The target is aminoacrylate peracid reductase RutC.

Target sequence: MSQPTHTRIRMFNTKDTYPNQTLDNDLCQAVRAGNTVYVRGQVGTDFEGRLIGIGDPRAQAEQAMKNVKQLLEEAGSDLSHIVKTTTFLTDIRYREPVYQEVGKWLKGVFPISTGLVVVALGQPQWLMEIDVIAVIPDGWTPPAA

Starting binder: DKLLEQAIKVARQYVDGNPNLEKAKEIVKQLNYLEFEYMLELVSVEVFKKVKEKNKGWSKDEAYDKANEVYQEILKDAQKMYEEKEKEEEEQ

Predicted complex (target, then binder):
Amino acid sequence: MSQPTHTRIRMFNTKDTYPNQTLDNDLCQAVRAGNTVYVRGQVGTDFEGRLIGIGDPRAQAEQAMKNVKQLLEEAGSDLSHIVKTTTFLTDIRYREPVYQEVGKWLKGVFPISTGLVVVALGQPQWLMEIDVIAVIPDGWTPPAA
Amino acid sequence: DKLLEQAIKVARQYVDGNPNLEKAKEIVKQLNYLEFEYMLELVSVEVFKKVKEKNKGWSKDEAYDKANEVYQEILKDAQKMYEEKEKEEEEQ
């Protein structure tokens, strides 16, 4: 049998991660399909669902980018491979602090970028969310540790 | 308006450990679902502000941890109040 064409990274169920809600969905944090990596929208929570930076959209963006970096590395990629970001905000006032923080992480990367203000995210204390698509260049391998 | 100011006041009382729960229920009864969600978002910001004001010598991480604790209590109470409001409206 050939190897699978995609790998699921950090599988979880919403019931185990997010208390006080009834959703029972099997998800994962990222999928690598060939050389393309899709990163699930990241908010300011760590991978156990604990919010970092409540009331602080810049701090939530920082945690979200830490998550993105970690997920890309687990997929055999890195931040330089990001081709597209989509950023969701719950208030236009959060745009500048969130974009300033994300921009620090993506200096020199030049992704295409879509930003939206939305009515709500999955929980009201989540002030921003960012999803990411990355494409690993042919022949690229992670640097030796 | 005055409803947002009242919600912020009750949320800040949660930080002090003495929330006016009857007022919280009155506020929740006046909100549709979208207003409720937006109110809870604004409350998260105000809870963090109040925690910082009350504990100026704390690190940011200490303030986040306390604000998270307080906000989870608010969220649990508010969601229950909203569910009770909807059940009462269905029965009428």

All structures and binding effects here are computed, not measured, and may be mistaken.

## Candidate 1

Problem: The starting binder, the first parent, receives Glu37Arg and Leu40Phe in helix 3. Glu37 grazes target Pro124, and Leu40 rests against it. Is this candidate predicted to bind worse than the parent?

Solution: Yes, it is predicted to bind worse, so the parent stays. No reliable pose emerges. Extra bulk may crowd Pro124, but neither substitution can be singled out.

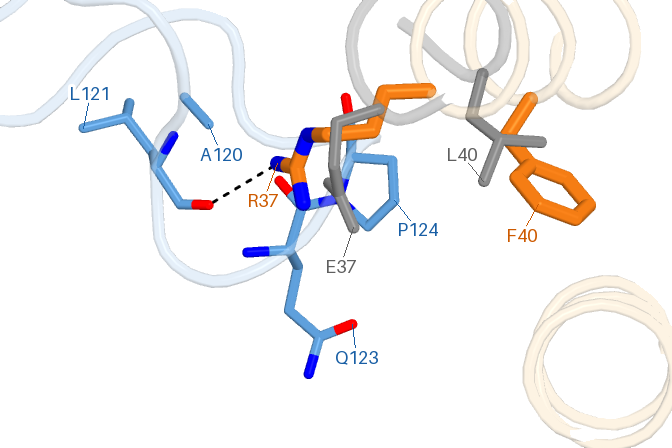
Glu37Arg and Leu40Phe near target Gln123 and Pro124, with old side chains gray, new ones orange and target residues blue. Each close-up shows one of several predicted models, with close polar atoms joined by dashes; the text counts only contacts that most of the models share.

## Candidate 2

Problem: Binder Tyr38, in helix 3, hydrogen-bonds to target Asp91. Is the Tyr38Arg variant predicted to bind more strongly?

Solution: Yes, far more strongly in the model, and it becomes the parent. Arg38 forms a salt bridge with Asp91, which probably outweighs repulsion from nearby target Arg93.

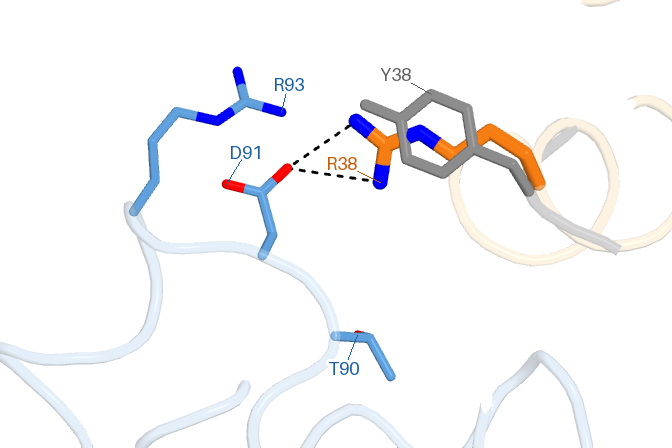
Tyr38Arg with target Thr90, Asp91 and Arg93.

## Candidate 3

Problem: Binder Gln79, in helix 4, makes no lasting target contact. Is Gln79Asp expected to outperform the parent?

Solution: No, they are predicted to perform alike, and Gln79 stays. Aspartate also lacks a steady partner, which likely explains the indifference.

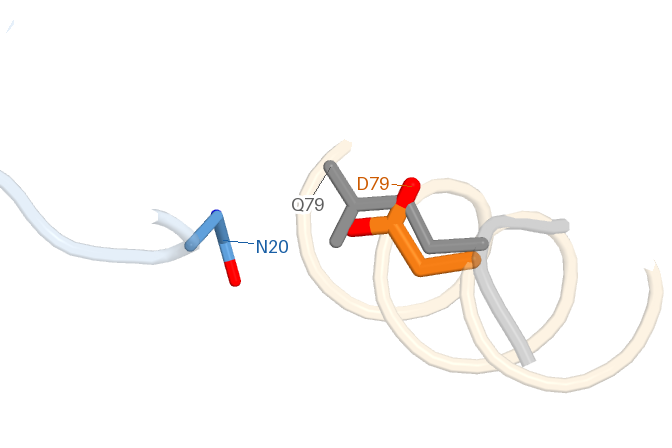
Gln79Asp with target Asn20.

## Candidate 4

Problem: Glu37Ser and Leu40Tyr replace the helix 3 pair beside target Pro124. Is predicted binding worse than the parent's?

Solution: Yes, far worse, and the model finds no dependable pose. An aromatic ring at 40 may fit poorly, although the serine could also contribute.

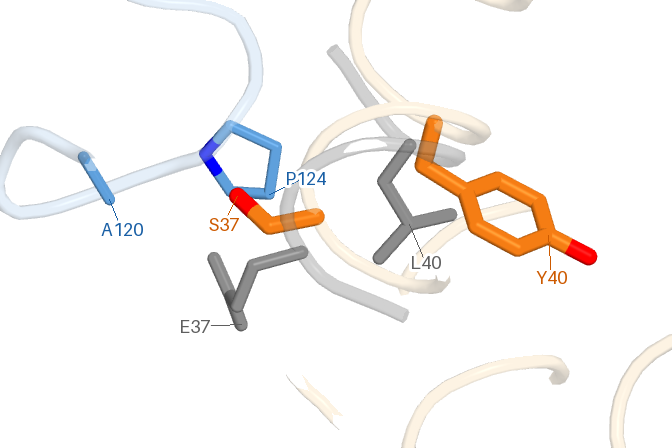
Glu37Ser and Leu40Tyr with target Ala120 and Pro124.

## Candidate 5

Problem: In helix 3, Arg38 pairs with target Asp91, while Ser44 touches target Ile54 and Gln125. Are Arg38Met and Ser44Asn together predicted to strengthen binding?

Solution: No, computed binding is far weaker, with no trustworthy pose. Methionine cannot form the salt bridge and asparagine may crowd its neighbours, but their effects cannot be separated.

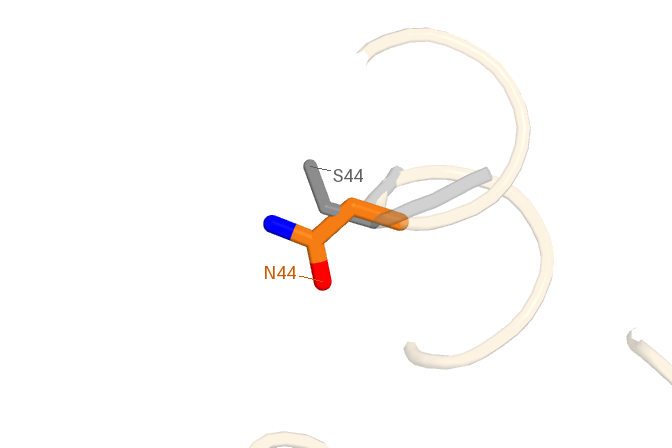
Ser44Asn, with the parent overlaid on the new pose and no target residue near enough to draw.

## Candidate 6

Problem: Binder Tyr71, in helix 4, lies against target Ile54 and Gln125. Does Tyr71His outperform the parent in predicted binding?

Solution: No, it underperforms badly, and its placement is uncertain. The smaller, more polar ring probably covers the hydrophobic Ile54 less well.

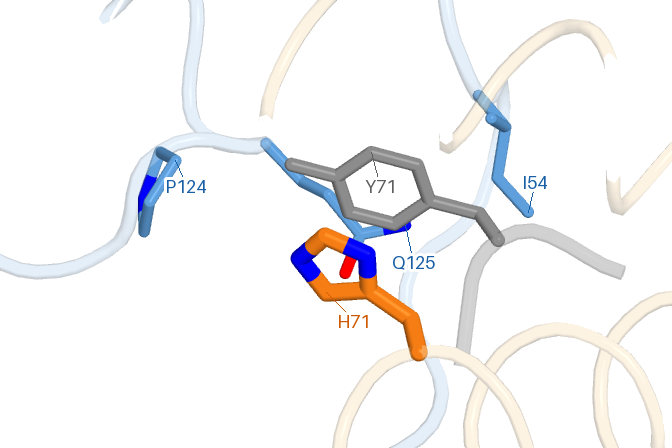
Tyr71His with target Ile54, Pro124 and Gln125.

## Candidate 7

Problem: Tyr71Asn puts an amide in place of the same ring against target Ile54 and Gln125. Is this expected to be a worse binder than the parent?

Solution: Yes, it is predicted to bind worse. Asn71 only brushes both residues, suggesting that this position needs bulk. Binder Arg38 trades its salt bridge for a hydrogen bond to target Tyr94. Gains elsewhere, including a salt bridge from binder Asp61 to target Arg50, apparently fall short.

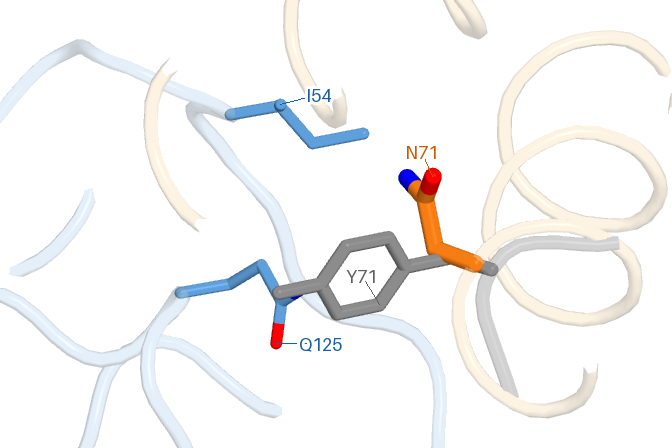
Tyr71Asn with target Ile54 and Gln125, the parent overlaid on the new pose.

## Candidate 8

Problem: Binder Tyr64, in helix 4, sits against target Gly53 and Asp56 and hydrogen-bonds to the latter. Is Tyr64Phe predicted to bind more strongly?

Solution: No, far more weakly in the model. Phenylalanine keeps the packing and adds target Ala59, but has no hydroxyl to offer Asp56, the likely cause. Binder Gln72 also loses a hydrogen bond to target Asn20.

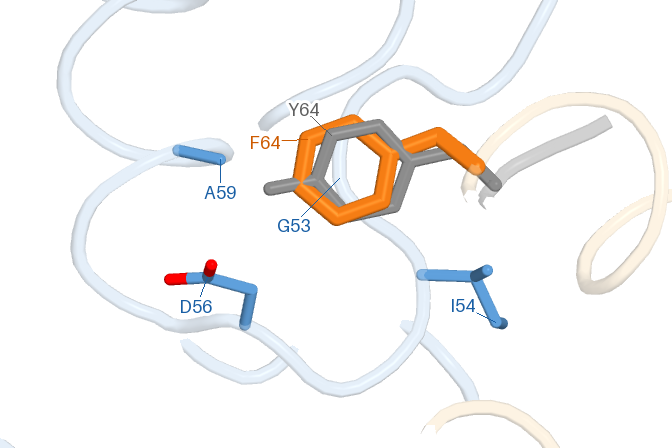
Tyr64Phe with target Gly53, Asp56 and Ala59.

## Candidate 9

Problem: Helix 3 receives Glu41Val and Ser44Trp. Glu41 hydrogen-bonds to target Thr90 and Tyr94, and Ser44 touches target Ile54 and Gln125. Is this candidate expected to outperform the parent?

Solution: No, it is predicted to fall far short, without a reliable pose. Valine cannot make those hydrogen bonds and tryptophan may be too large; either could be responsible.

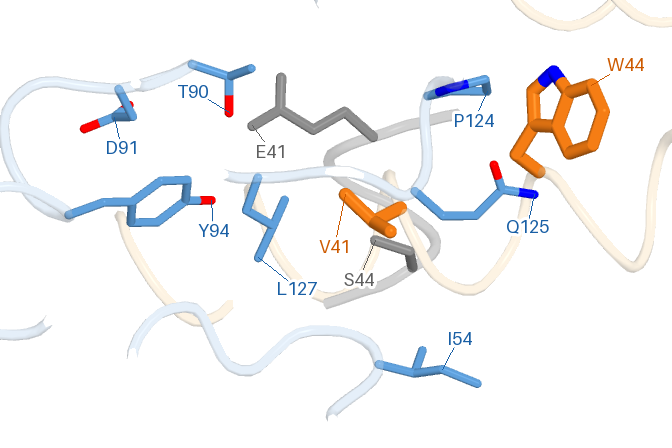
Glu41Val and Ser44Trp with target Ile54, Thr90, Tyr94 and Gln125.

## Candidate 10

Problem: Tyr64Met replaces the helix 4 ring against target Gly53 and Asp56 with a flexible chain. Is predicted binding worse than the parent's?

Solution: Yes, much worse, and the model cannot place the binder securely. Like phenylalanine, methionine has no side-chain donor for Asp56, which again points to the hydroxyl.

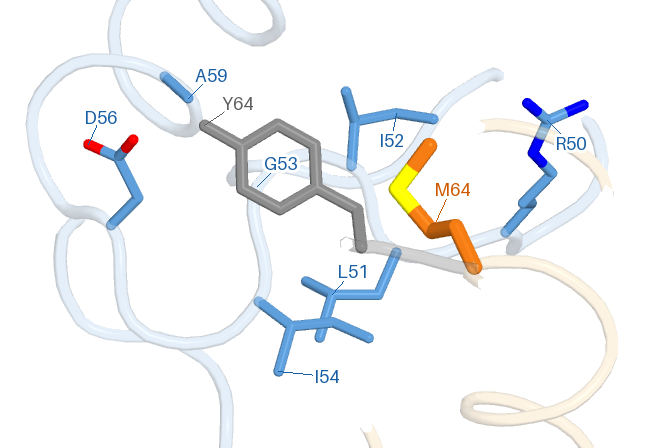
Tyr64Met with target Gly53, Ile54 and Asp56.

## Candidate 11

Problem: Besides bonding to target Thr90 and Tyr94, binder Glu41 contacts target Leu127 and lies near target Asp91. Is Glu41Ser predicted to bind more strongly?

Solution: Yes, modelled binding is stronger, and this becomes the parent. Ser41 nestles against target Pro124 and hydrogen-bonds to its backbone, though binder Ser44 leaves target Ile54. The gain plausibly comes from removing a negative charge beside Asp91 while still offering a hydrogen bond.

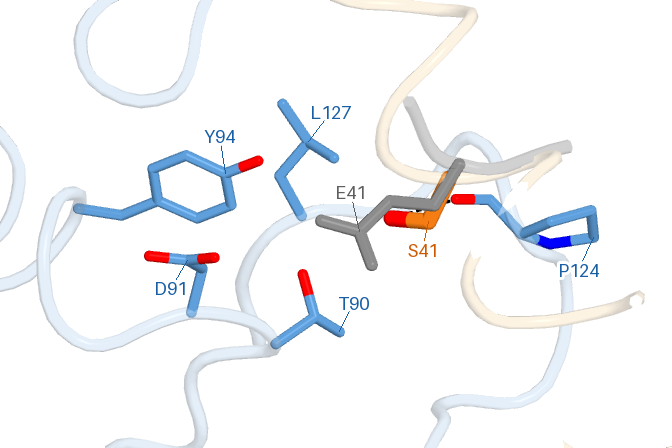
Glu41Ser with target Thr90, Asp91, Tyr94 and Pro124.

## Candidate 12

Problem: Val45 in helix 3 touches target Gly55 and Leu127, and Tyr71 in helix 4 covers target Ile54 and Gln125. Does Val45Ile with Tyr71Ile outperform the parent in predicted binding?

Solution: No, it underperforms by a wide margin. Ile45 keeps only Gly55, and Ile71 only Gln125. The pose shifts, and binder Tyr64 hydrogen-bonds to the backbone of target Gly53 instead of to Asp56. Poorer shape matching at either position may drive the change.

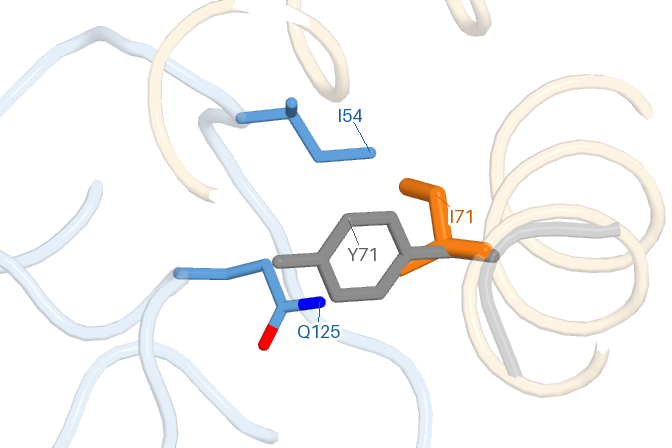
Tyr71Ile with target Ile54 and Gln125, the parent overlaid on the new pose.

## Candidate 13

Problem: Binder Ser44, in helix 3, rests against target Gln125. Is Ser44Ala expected to make a worse binder than the parent?

Solution: Yes, predicted binding is worse. Ala44 touches target Ile54 instead, while binder Asn68 loses its contact with that residue. A small polar group may suit this spot, though the contacts do not settle why.

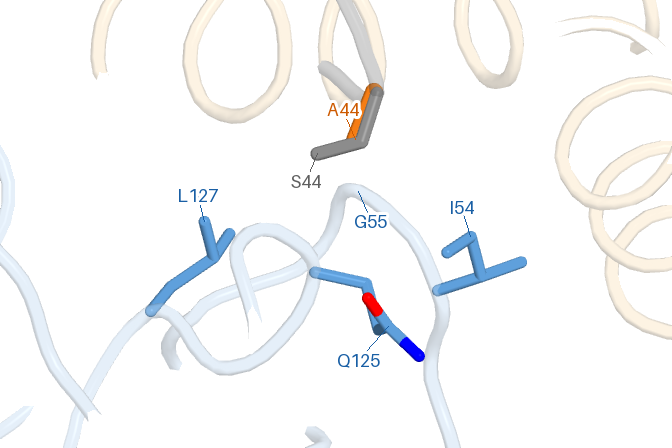
Ser44Ala with target Ile54 and Gln125.

## Candidate 14

Problem: In helix 3, Glu37 skims target Pro124, and Phe48 lies on target Gly55 and Asp56. Are Glu37Met and Phe48Leu together predicted to strengthen binding?

Solution: Yes, computed binding is stronger, and both pass into the new parent. Met37 settles against Pro124, while Leu48 keeps the phenylalanine's partners. Nonpolar cover for the proline ring may help, but neither substitution is tested alone. Binder Ser44 and Gln72 lose their respective contacts with target Gln125 and Asn20, so those seem dispensable.

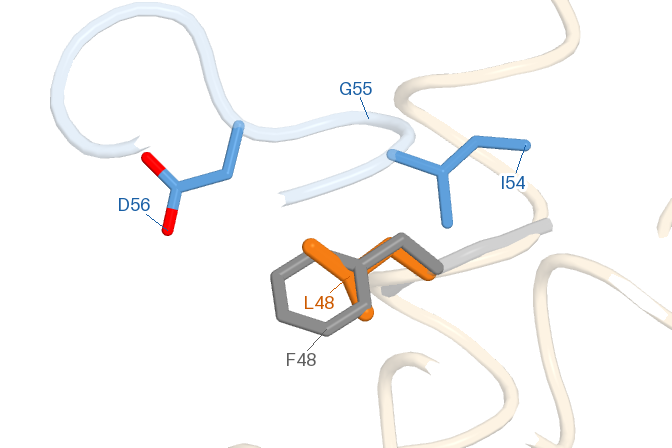
Phe48Leu with target Ile54, Gly55 and Asp56.

## Candidate 15

Problem: Leu48 in helix 3 touches target Gly55 and Asp56, and Tyr64 in helix 4 holds target Gly53 and Asp56. Is Leu48Gln with Tyr64Thr expected to outperform the parent?

Solution: No, it is predicted to underperform greatly. Gln48 contacts target Ile54 and Gly55, while Thr64 scarcely reaches target Gly53 and Ile54. Losing the Asp56 hydrogen bond is a likely cause, though added polarity at 48 may also matter.

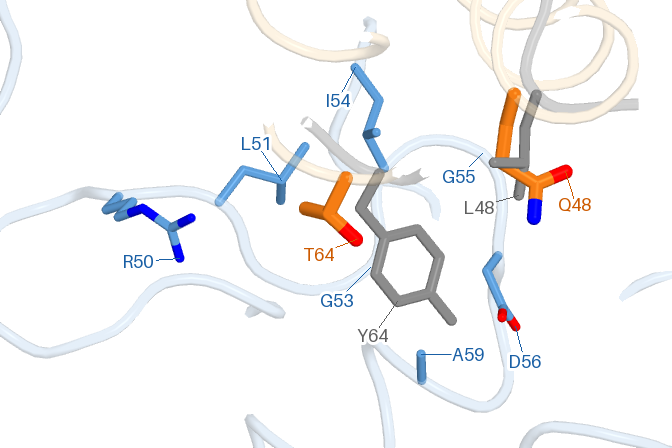
Leu48Gln and Tyr64Thr with target Gly53, Ile54, Gly55 and Asp56.

## Candidate 16

Problem: Leu40 in helix 3 meets target Pro124, and Ala67 in helix 4 grazes target Ile54. Is predicted binding worse than the parent's after Leu40Tyr and Ala67Trp?

Solution: Yes, far worse, with no convincing modelled pose. Either large ring could keep the helices from seating against the target.

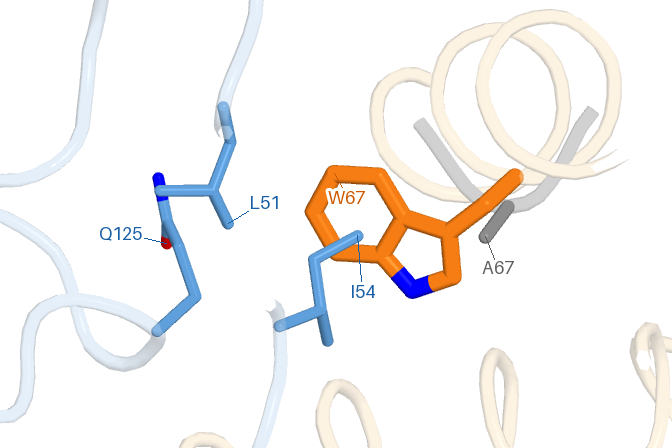
Ala67Trp with target Leu51, Ile54 and Gln125, the parent overlaid on the new pose.

## Candidate 17

Problem: In the parent, Ser41 of helix 3 hydrogen-bonds to target Thr90 and the backbone of target Pro124. Is Ser41Phe predicted to bind more strongly?

Solution: No, it is predicted to bind far more weakly, and its pose is unresolved. Phenylalanine cannot supply either bond and probably overfills the space.

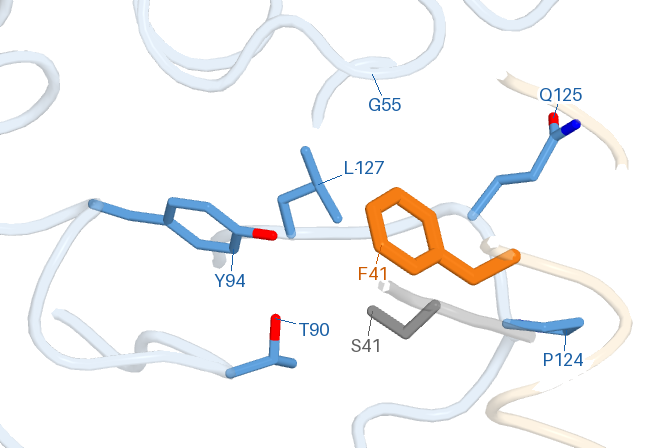
Ser41Phe with target Thr90, Tyr94 and Pro124.

## What the predictions favor

Candidate 14 is the best overall. It carries Glu37Met, Tyr38Arg, Glu41Ser and Phe48Leu, has a confidently modelled interface, and is predicted to bind far better than the start.

Final binder: DKLLEQAIKVARQYVDGNPNLEKAKEIVKQLNYLEFMRMLSLVSVEVLKKVKEKNKGWSKDEAYDKANEVYQEILKDAQKMYEEKEKEEEEQ

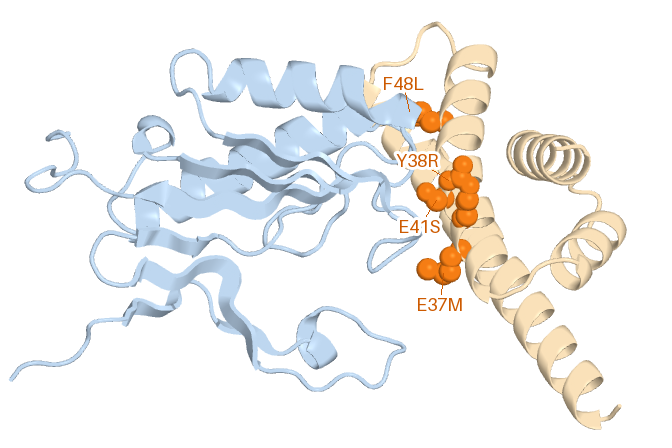
The final complex, with the target pale blue, the binder pale orange and side chains that differ from the start as orange spheres.

On binder helix 3, the predictions favor a positive charge at 38 to pair with target Asp91, and a small, neutral hydrogen-bonding residue at 41 for target Thr90 and Pro124. Serine is preferred to alanine at 44. In the best design, nonpolar Met37 and Leu40 cover target Pro124, while Val45 and Leu48 lie over target Gly55, although none of these four is tested alone.

On binder helix 4, they favor tyrosine at 64, whose hydroxyl reaches target Asp56, and at 71, whose ring spans the target loop residues Ile54 and Gln125.

They argue against an acid or an aromatic ring at 41, losing the tyrosine hydroxyl at 64, and smaller side chains at 71. Aromatic bulk at 40, 44 or 67 also looks unfavorable, though that evidence comes only from paired substitutions.